# Reshaping a nanobody against a bacterial ASCH domain-containing protein

The nanobody covered a mixed surface on its target, a bacterial ASCH domain-containing protein. Strands supplied hydrophobic, polar and charged side chains, a helical stretch presented a tyrosine and a tryptophan, and a loop offered a methionine. All structures and outcomes here were computed, and none was measured.

Target sequence: MTMKYSVPTLVVNIKQQFFAAILAQPRRKFIEYRDLTDYWETRLAKVGKPPFNLRLLNGMTPPVPEATVRVTKVVRKKRSKTIELHLGKVLNVKHWDRKKECPKR

Starting nanobody: QVQLQESGGGLVQAGGSLRLSCAKSGRTDRVLAVGWFRQAPGKEREFVAAIDWYDDITNYADSVKGRFTILRDKGMNTAYLQMNSLEPEDTAVYYCAAQWFDSLLGEVVLFWGQGTQVTVSS

The two are predicted to dock like this:
Amino acid sequence: MTMKYSVPTLVVNIKQQFFAAILAQPRRKFIEYRDLTDYWETRLAKVGKPPFNLRLLNGMTPPVPEATVRVTKVVRKKRSKTIELHLGKVLNVKHWDRKKECPKR
Amino acid sequence: QVQLQESGGGLVQAGGSLRLSCAKSGRTDRVLAVGWFRQAPGKEREFVAAIDWYDDITNYADSVKGRFTILRDKGMNTAYLQMNSLEPEDTAVYYCAAQWFDSLLGEVVLFWGQGTQVTVSS
């Protein structure tokens, strides 16, 4: 059974400091980085061209803080061997206190 | 699904070192991260360390930072926990866990190994 009308979603782990920065107010981190590798190229091919969603998981300890953010552009930087995921709006936040910038337990 | 097989536990003197291994098999292409948890007698299971399977994103519990290192070998489908400067307080059953993404349900699920005993004597 397939999901109805879903925007493709890329699910990744992220360190707490970067998770917090992506969700910060008033100034947010707007670019997330991954290594330019065959693995990430394969992952990106499965979700297709932007826009798609990026579902960020902060750690493995339940209840795991998570956020979903729109990806608006993907840029590949050959010299630095990095992929830039350019971020749009924050669509969903779970198990995270945005004011205190820490997990909600 | 994914299966995890742990090894490398044992008895070691305080100050010593051990390396734990966790081999994964099955639908391993869905594994996002691998981590280690531990449970001492009478205590709740606690997080130790985790590594994103394809990037060098690692996380450690404060109690093990600087002493423990999580590593993985993608070719062997195996994660390792190098434990140095072991203390009696590190005595526990150590469990490997795989963070697995079920794309059909849109859910993240943990799969657990059987556990391996680590005993640190004074």

Numbering runs sequentially along each chain and follows no antibody scheme. Initially, the binder's CDR2 loop lay against target N13, K15, R34, Y39 and W40. CDR1, CDR3 and the framework gathered around target M60, with CDR3 also reaching V11, R55 and L57. Each variant was built from, and compared with, the incumbent, meaning the best design so far.

## 1. V34T, D55I and N59S

Combining V34T in CDR1 with D55I and N59S in CDR2 put this variant behind the starting design in the prediction. Binder D55 had formed a salt bridge with target R34 and a hydrogen bond to W40, neither available to an isoleucine side chain. Binder V34 had grazed target M60, while N59 had no consistent partner. The variant could not be placed reliably, and no single change could be blamed.

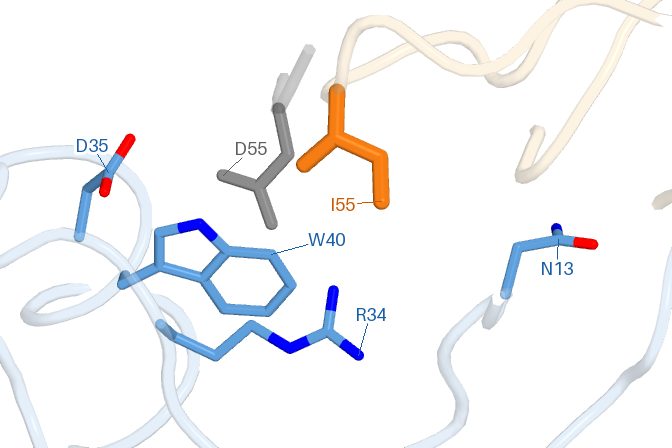
Binder change D55I beside target N13, R34, D35 and W40, with the old side chain gray, the new one orange and target residues blue. Throughout, dashed lines are the polar contacts of just the one model drawn; the discussion ignores those that don't recur across predictions.

## 2. L110E

L110E, in CDR3, came out behind in the prediction. The leucine had brushed target M60, and with glutamate no dependable binding arrangement emerged. A charge may have been costly beside that nonpolar side chain.

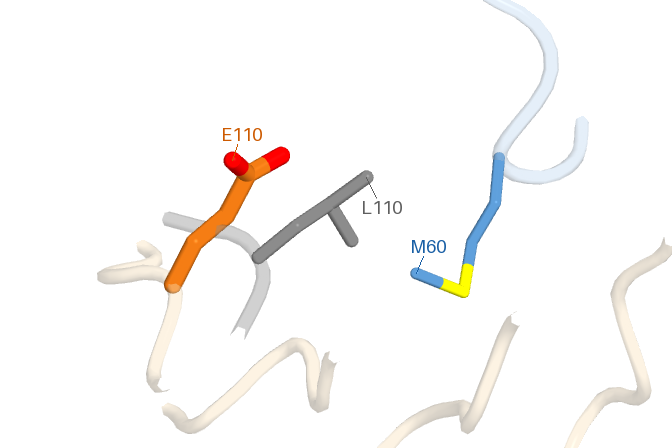
Binder change L110E beside target M60.

## 3. Y54K

The prediction placed Y54K, in CDR2, behind the incumbent. The binder's tyrosine had rested against target Y39, whereas the lysine variant's position was uncertain. A flexible, charged chain was probably a poor substitute against that aromatic ring.

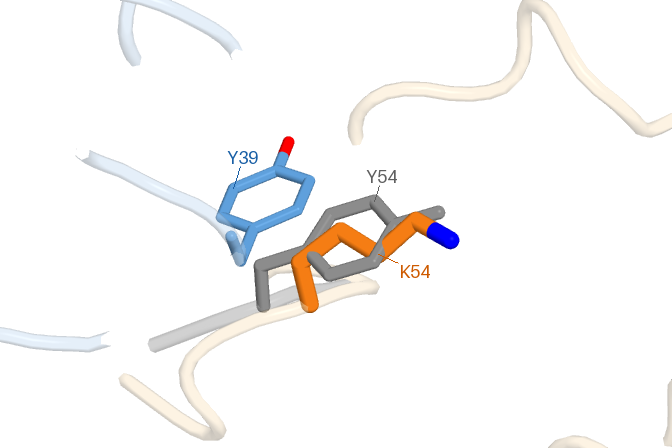
Binder change Y54K near target Y39.

## 4. V34R

With V34R in CDR1, the design fell behind in the prediction. Valine's light contact with target M60 gave way to an unreliable model of the complex. Arginine may have been too long or too polar for this spot.

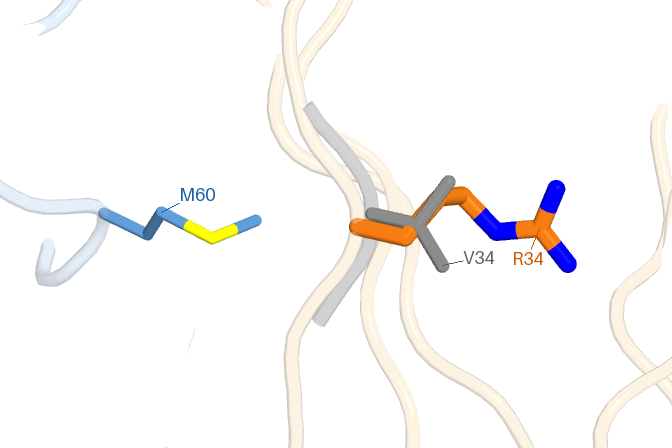
Binder change V34R with target M60.

## 5. Q99S

Q99S, in CDR3, also came out behind. The glutamine had hydrogen-bonded to target N13 and the backbone of G59 while lying against M60. Serine is polar too, but probably lacked the reach to link these partners, and no convincing complex was predicted.

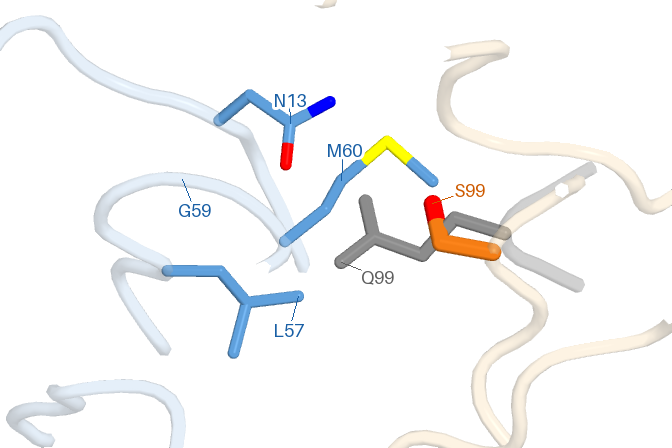
Binder change Q99S among target N13, L57, G59 and M60.

## 6. A97L

A97L, at the base of CDR3, finished behind the incumbent in the prediction. Alanine had only skimmed target M60, which might suggest room to fill. The leucine variant could not be positioned with confidence, however, perhaps because the added bulk crowded its surroundings.

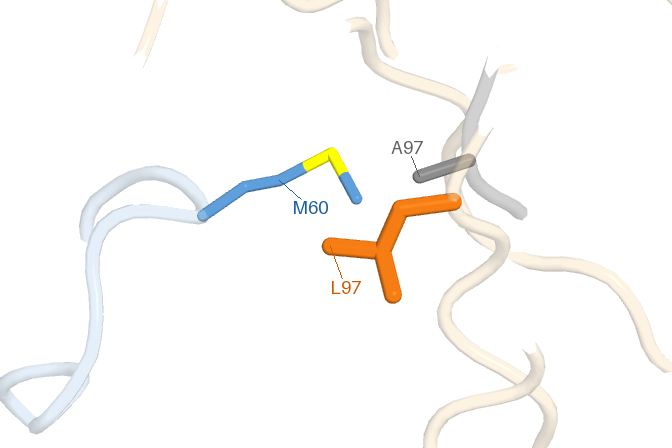
Binder change A97L beside target M60.

## 7. L110I

L110I came out about level in the prediction, and the starting design remained the incumbent. Isoleucine made the same glancing contact with target M60 as leucine. Together with the glutamate result, this suggested that nonpolar character mattered more here than exact branching.

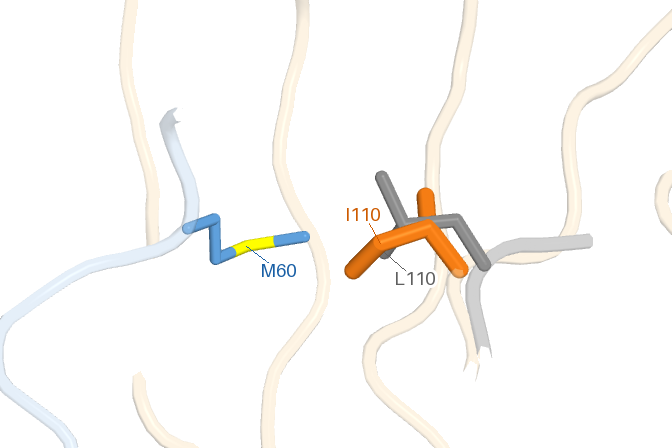
Binder change L110I near target M60.

## 8. Q99I

The Q99I variant landed behind in the prediction. Isoleucine offered a nonpolar surface but could not reproduce glutamine's hydrogen bonds to target N13 and G59. That loss may explain why the binder found no well-defined position.

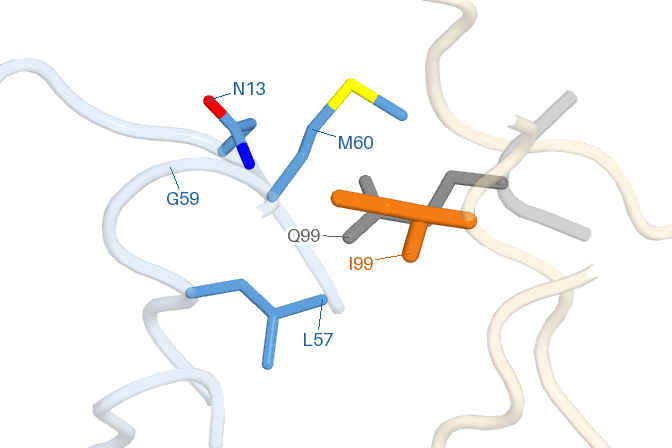
Binder change Q99I with target N13, L57, G59 and M60.

## 9. Y54G

Y54G came out far ahead in the prediction and became the incumbent. Where tyrosine had leaned on target Y39, glycine only grazed Y39 and W40. Neighbouring binder D55 lost its salt bridge to target R34, but settled against R34 and D35 and hydrogen-bonded to the D35 backbone. Glycine, which lacks a side chain and permits unusual backbone angles, plausibly let CDR2 seat itself better.

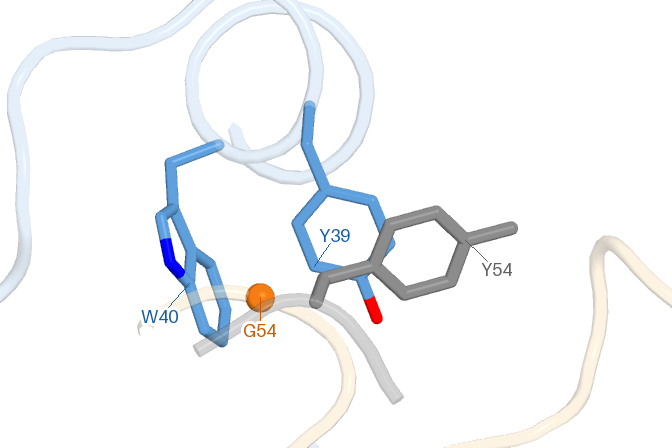
Binder change Y54G beside target Y39 and W40.

## 10. G54N

G54N left the design behind the new incumbent in the prediction. Asparagine lay against target Y39 and hydrogen-bonded to it, but binder D55 reverted to its salt bridge with target R34 and lost its close fit to R34 and D35. The local gain apparently did not repay the loss next door.

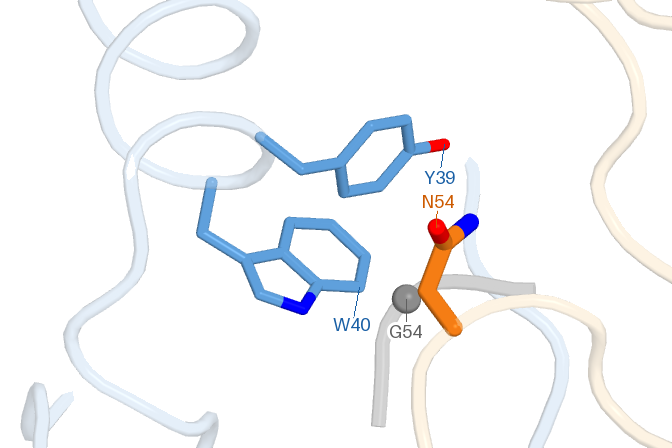
Binder change G54N with target Y39 and W40.

## 11. V34L, D55N and Q99N

Together, V34L, D55N and Q99N came out far behind in the prediction. They added bulk near target M60, removed the charge facing target R34, and shortened the amide that had reached target N13 and G59. No trustworthy arrangement remained, and the separate effects could not be untangled.

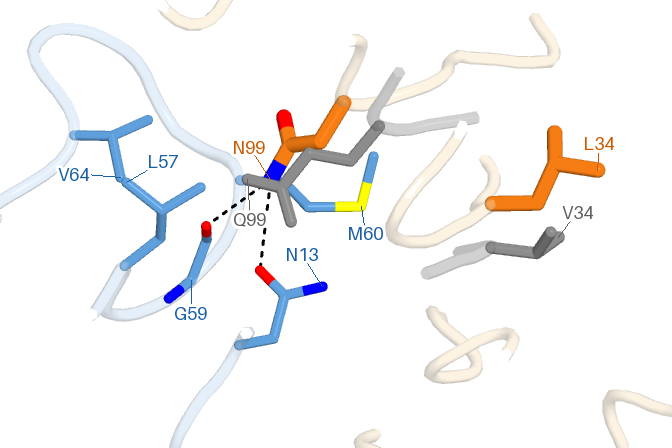
Binder changes Q99N and V34L among target N13, L57, G59, M60 and V64.

## 12. V108E

The prediction put V108E, in CDR3, behind the incumbent. Glutamate kept valine's contact with target L57 but brought a negative charge close to target E66. Repulsion was a likely cost, which a new contact between binder N59 and target K15 apparently did not offset.

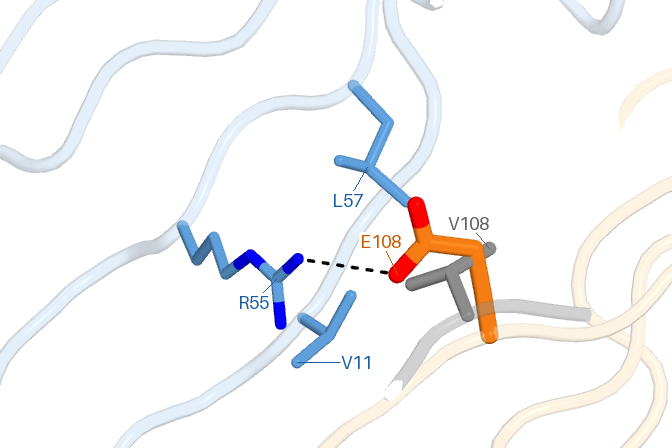
Binder change V108E near target V11, R55 and L57.

## 13. G54A

G54A fell far behind in the prediction. Alanine pressed against target Y39 and W40, which glycine had only brushed. Binder D55 again traded its close fit and its bond to the target D35 backbone for the R34 salt bridge. Even a methyl group seemed enough to unseat the loop, although the contacts did not explain why alanine cost more than asparagine.

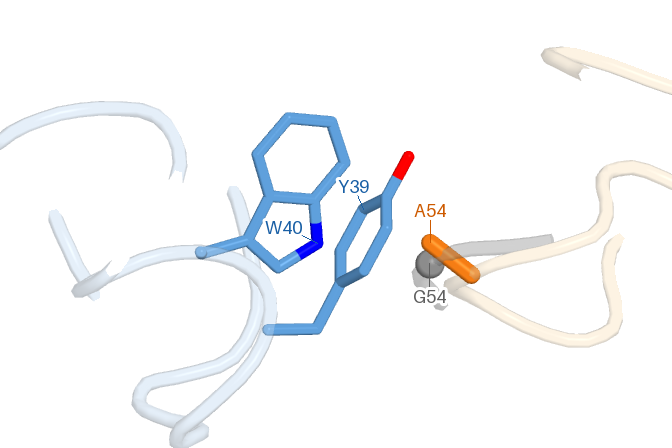
Binder change G54A beside target Y39 and W40.

## 14. Q99S

Tried again with binder G54 in place, Q99S came out far behind in the prediction. Without glutamine's links to target N13, G59 and M60, the complex was once more poorly defined. The altered CDR2 evidently could not compensate.

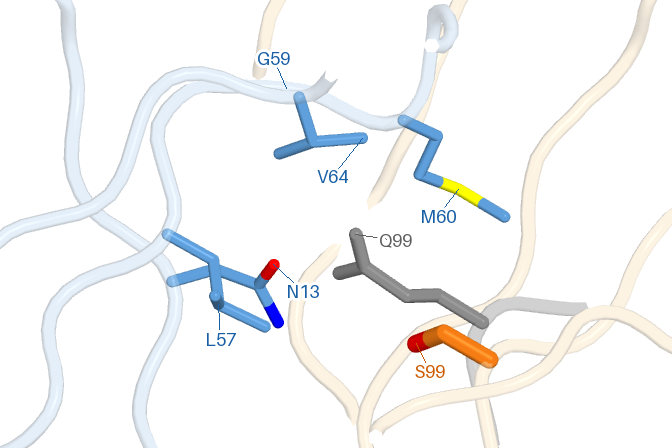
Binder change Q99S with target N13, L57, G59, M60 and V64.

## 15. V34Y, Q99Y and G106W

A variant carrying V34Y, Q99Y and G106W finished far behind in the prediction. Large rings replaced the valine and glutamine near target M60, as well as the CDR3 glycine whose backbone had hydrogen-bonded to target R55. Crowding was plausible, but the binder's placement was too uncertain to confirm it, and no change could be singled out.

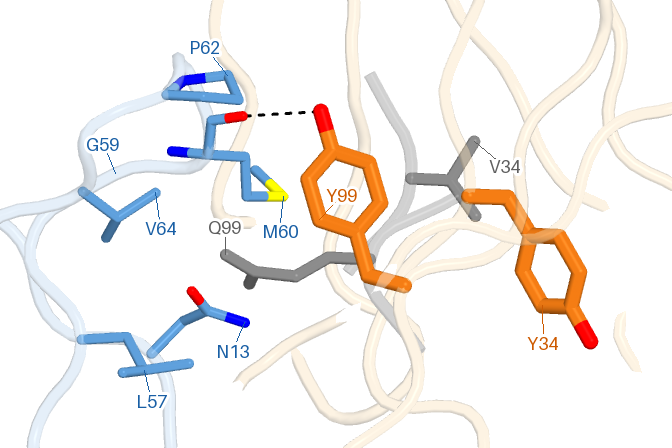
Binder changes Q99Y and V34Y among target N13, L57, G59, M60, P62 and V64.

## 16. R30G, F101A and V108P

R30G in CDR1, with F101A and V108P in CDR3, came out ahead in the prediction, and all three passed into the incumbent. Binder R30 had lacked a stable partner, whereas glycine lightly met target R43. Alanine kept phenylalanine's contact with target V11, and proline touched target R55 as well as L57.

Elsewhere, target Y39 gained a hydrogen bond from the binder's V31 backbone and contact with binder W53, while binder E107 formed a salt bridge with target R55. Removing a positive charge near target R43 may have helped, but the credit belonged to the group.

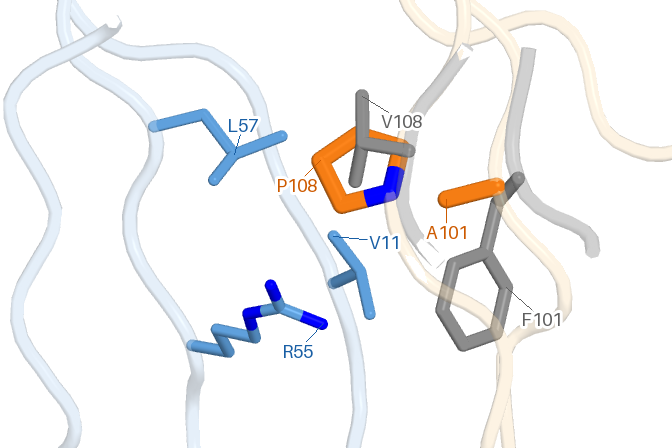
Binder changes V108P and F101A near target V11, R55 and L57.

## 17. P108V

Restoring valine with P108V moved the design ahead in the prediction, making it the incumbent. Valine still lay against target L57, although proline's contact with target R55 and the binder E107 salt bridge both disappeared. The contacts did not explain the gain. The result did imply that the previous advance came from R30G, F101A or both.

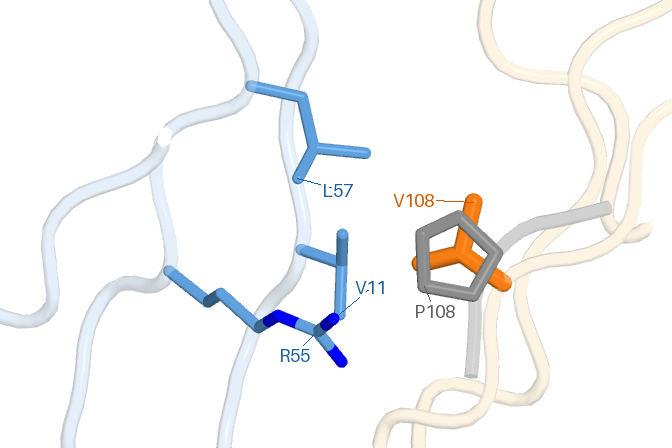
Binder change P108V beside target V11, R55 and L57.

## 18. Q99H

Q99H came out far behind in the prediction. Histidine kept the hydrogen bond to target N13 and the contact with M60, and reached V64, but lost L57 and the bond to the G59 backbone. Binder A33 also parted from target M60. A rigid ring probably could not match the geometry of glutamine's amide.

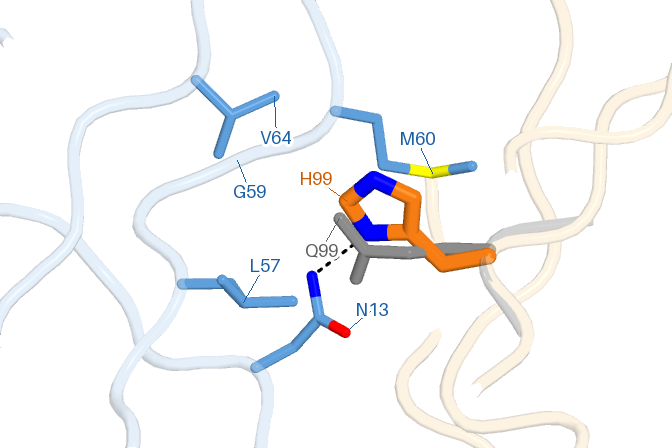
Binder change Q99H among target N13, L57, G59, M60 and V64.

## The final design

The best design was variant 17, which carried R30G, Y54G and F101A. It came out far ahead of the start in the prediction, with a confidently modelled interface.

Final nanobody: QVQLQESGGGLVQAGGSLRLSCAKSGRTDGVLAVGWFRQAPGKEREFVAAIDWGDDITNYADSVKGRFTILRDKGMNTAYLQMNSLEPEDTAVYYCAAQWADSLLGEVVLFWGQGTQVTVSS

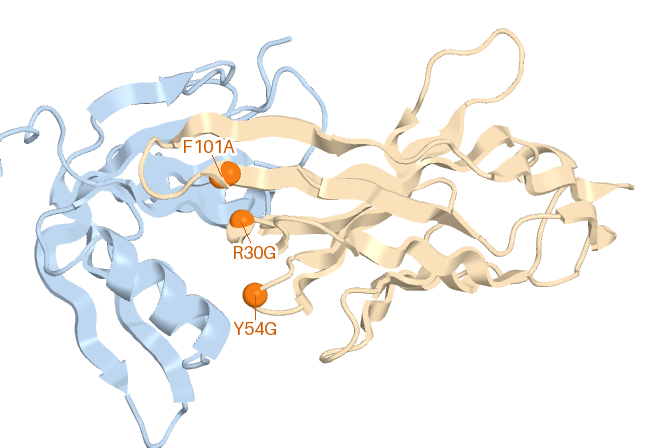
The whole final complex, with the target pale blue, the binder pale orange and side chains that differ from the start as orange spheres.

## What this target wants from a binder

The predictions favored glutamine at binder position 99, linking target N13 and the G59 backbone beside L57 and M60. Every replacement tried there fell behind. Binder A33 and F37 gave target M60 nonpolar company. Nearby, the predictions favored keeping binder V34 and A97, with leucine or isoleucine at 110, and avoiding added charge or bulk.

In CDR2, they favored glycine at 54, apparently because it let binder D55 hydrogen-bond to both target W40 and the D35 backbone. Side chains at 54 fared worse even when they added contacts. In the final model, binder W53 also lay against target Y39, and binder D52 and D29 formed salt bridges with target R34 and K46, respectively, though none of these positions was varied.

Against target L57, valine at binder 108 was favored over proline or glutamate, the latter sitting close to target E66. Small residues at binder 30 and 101, facing target R43 and V11, were favored as a pair, with their individual contributions unresolved.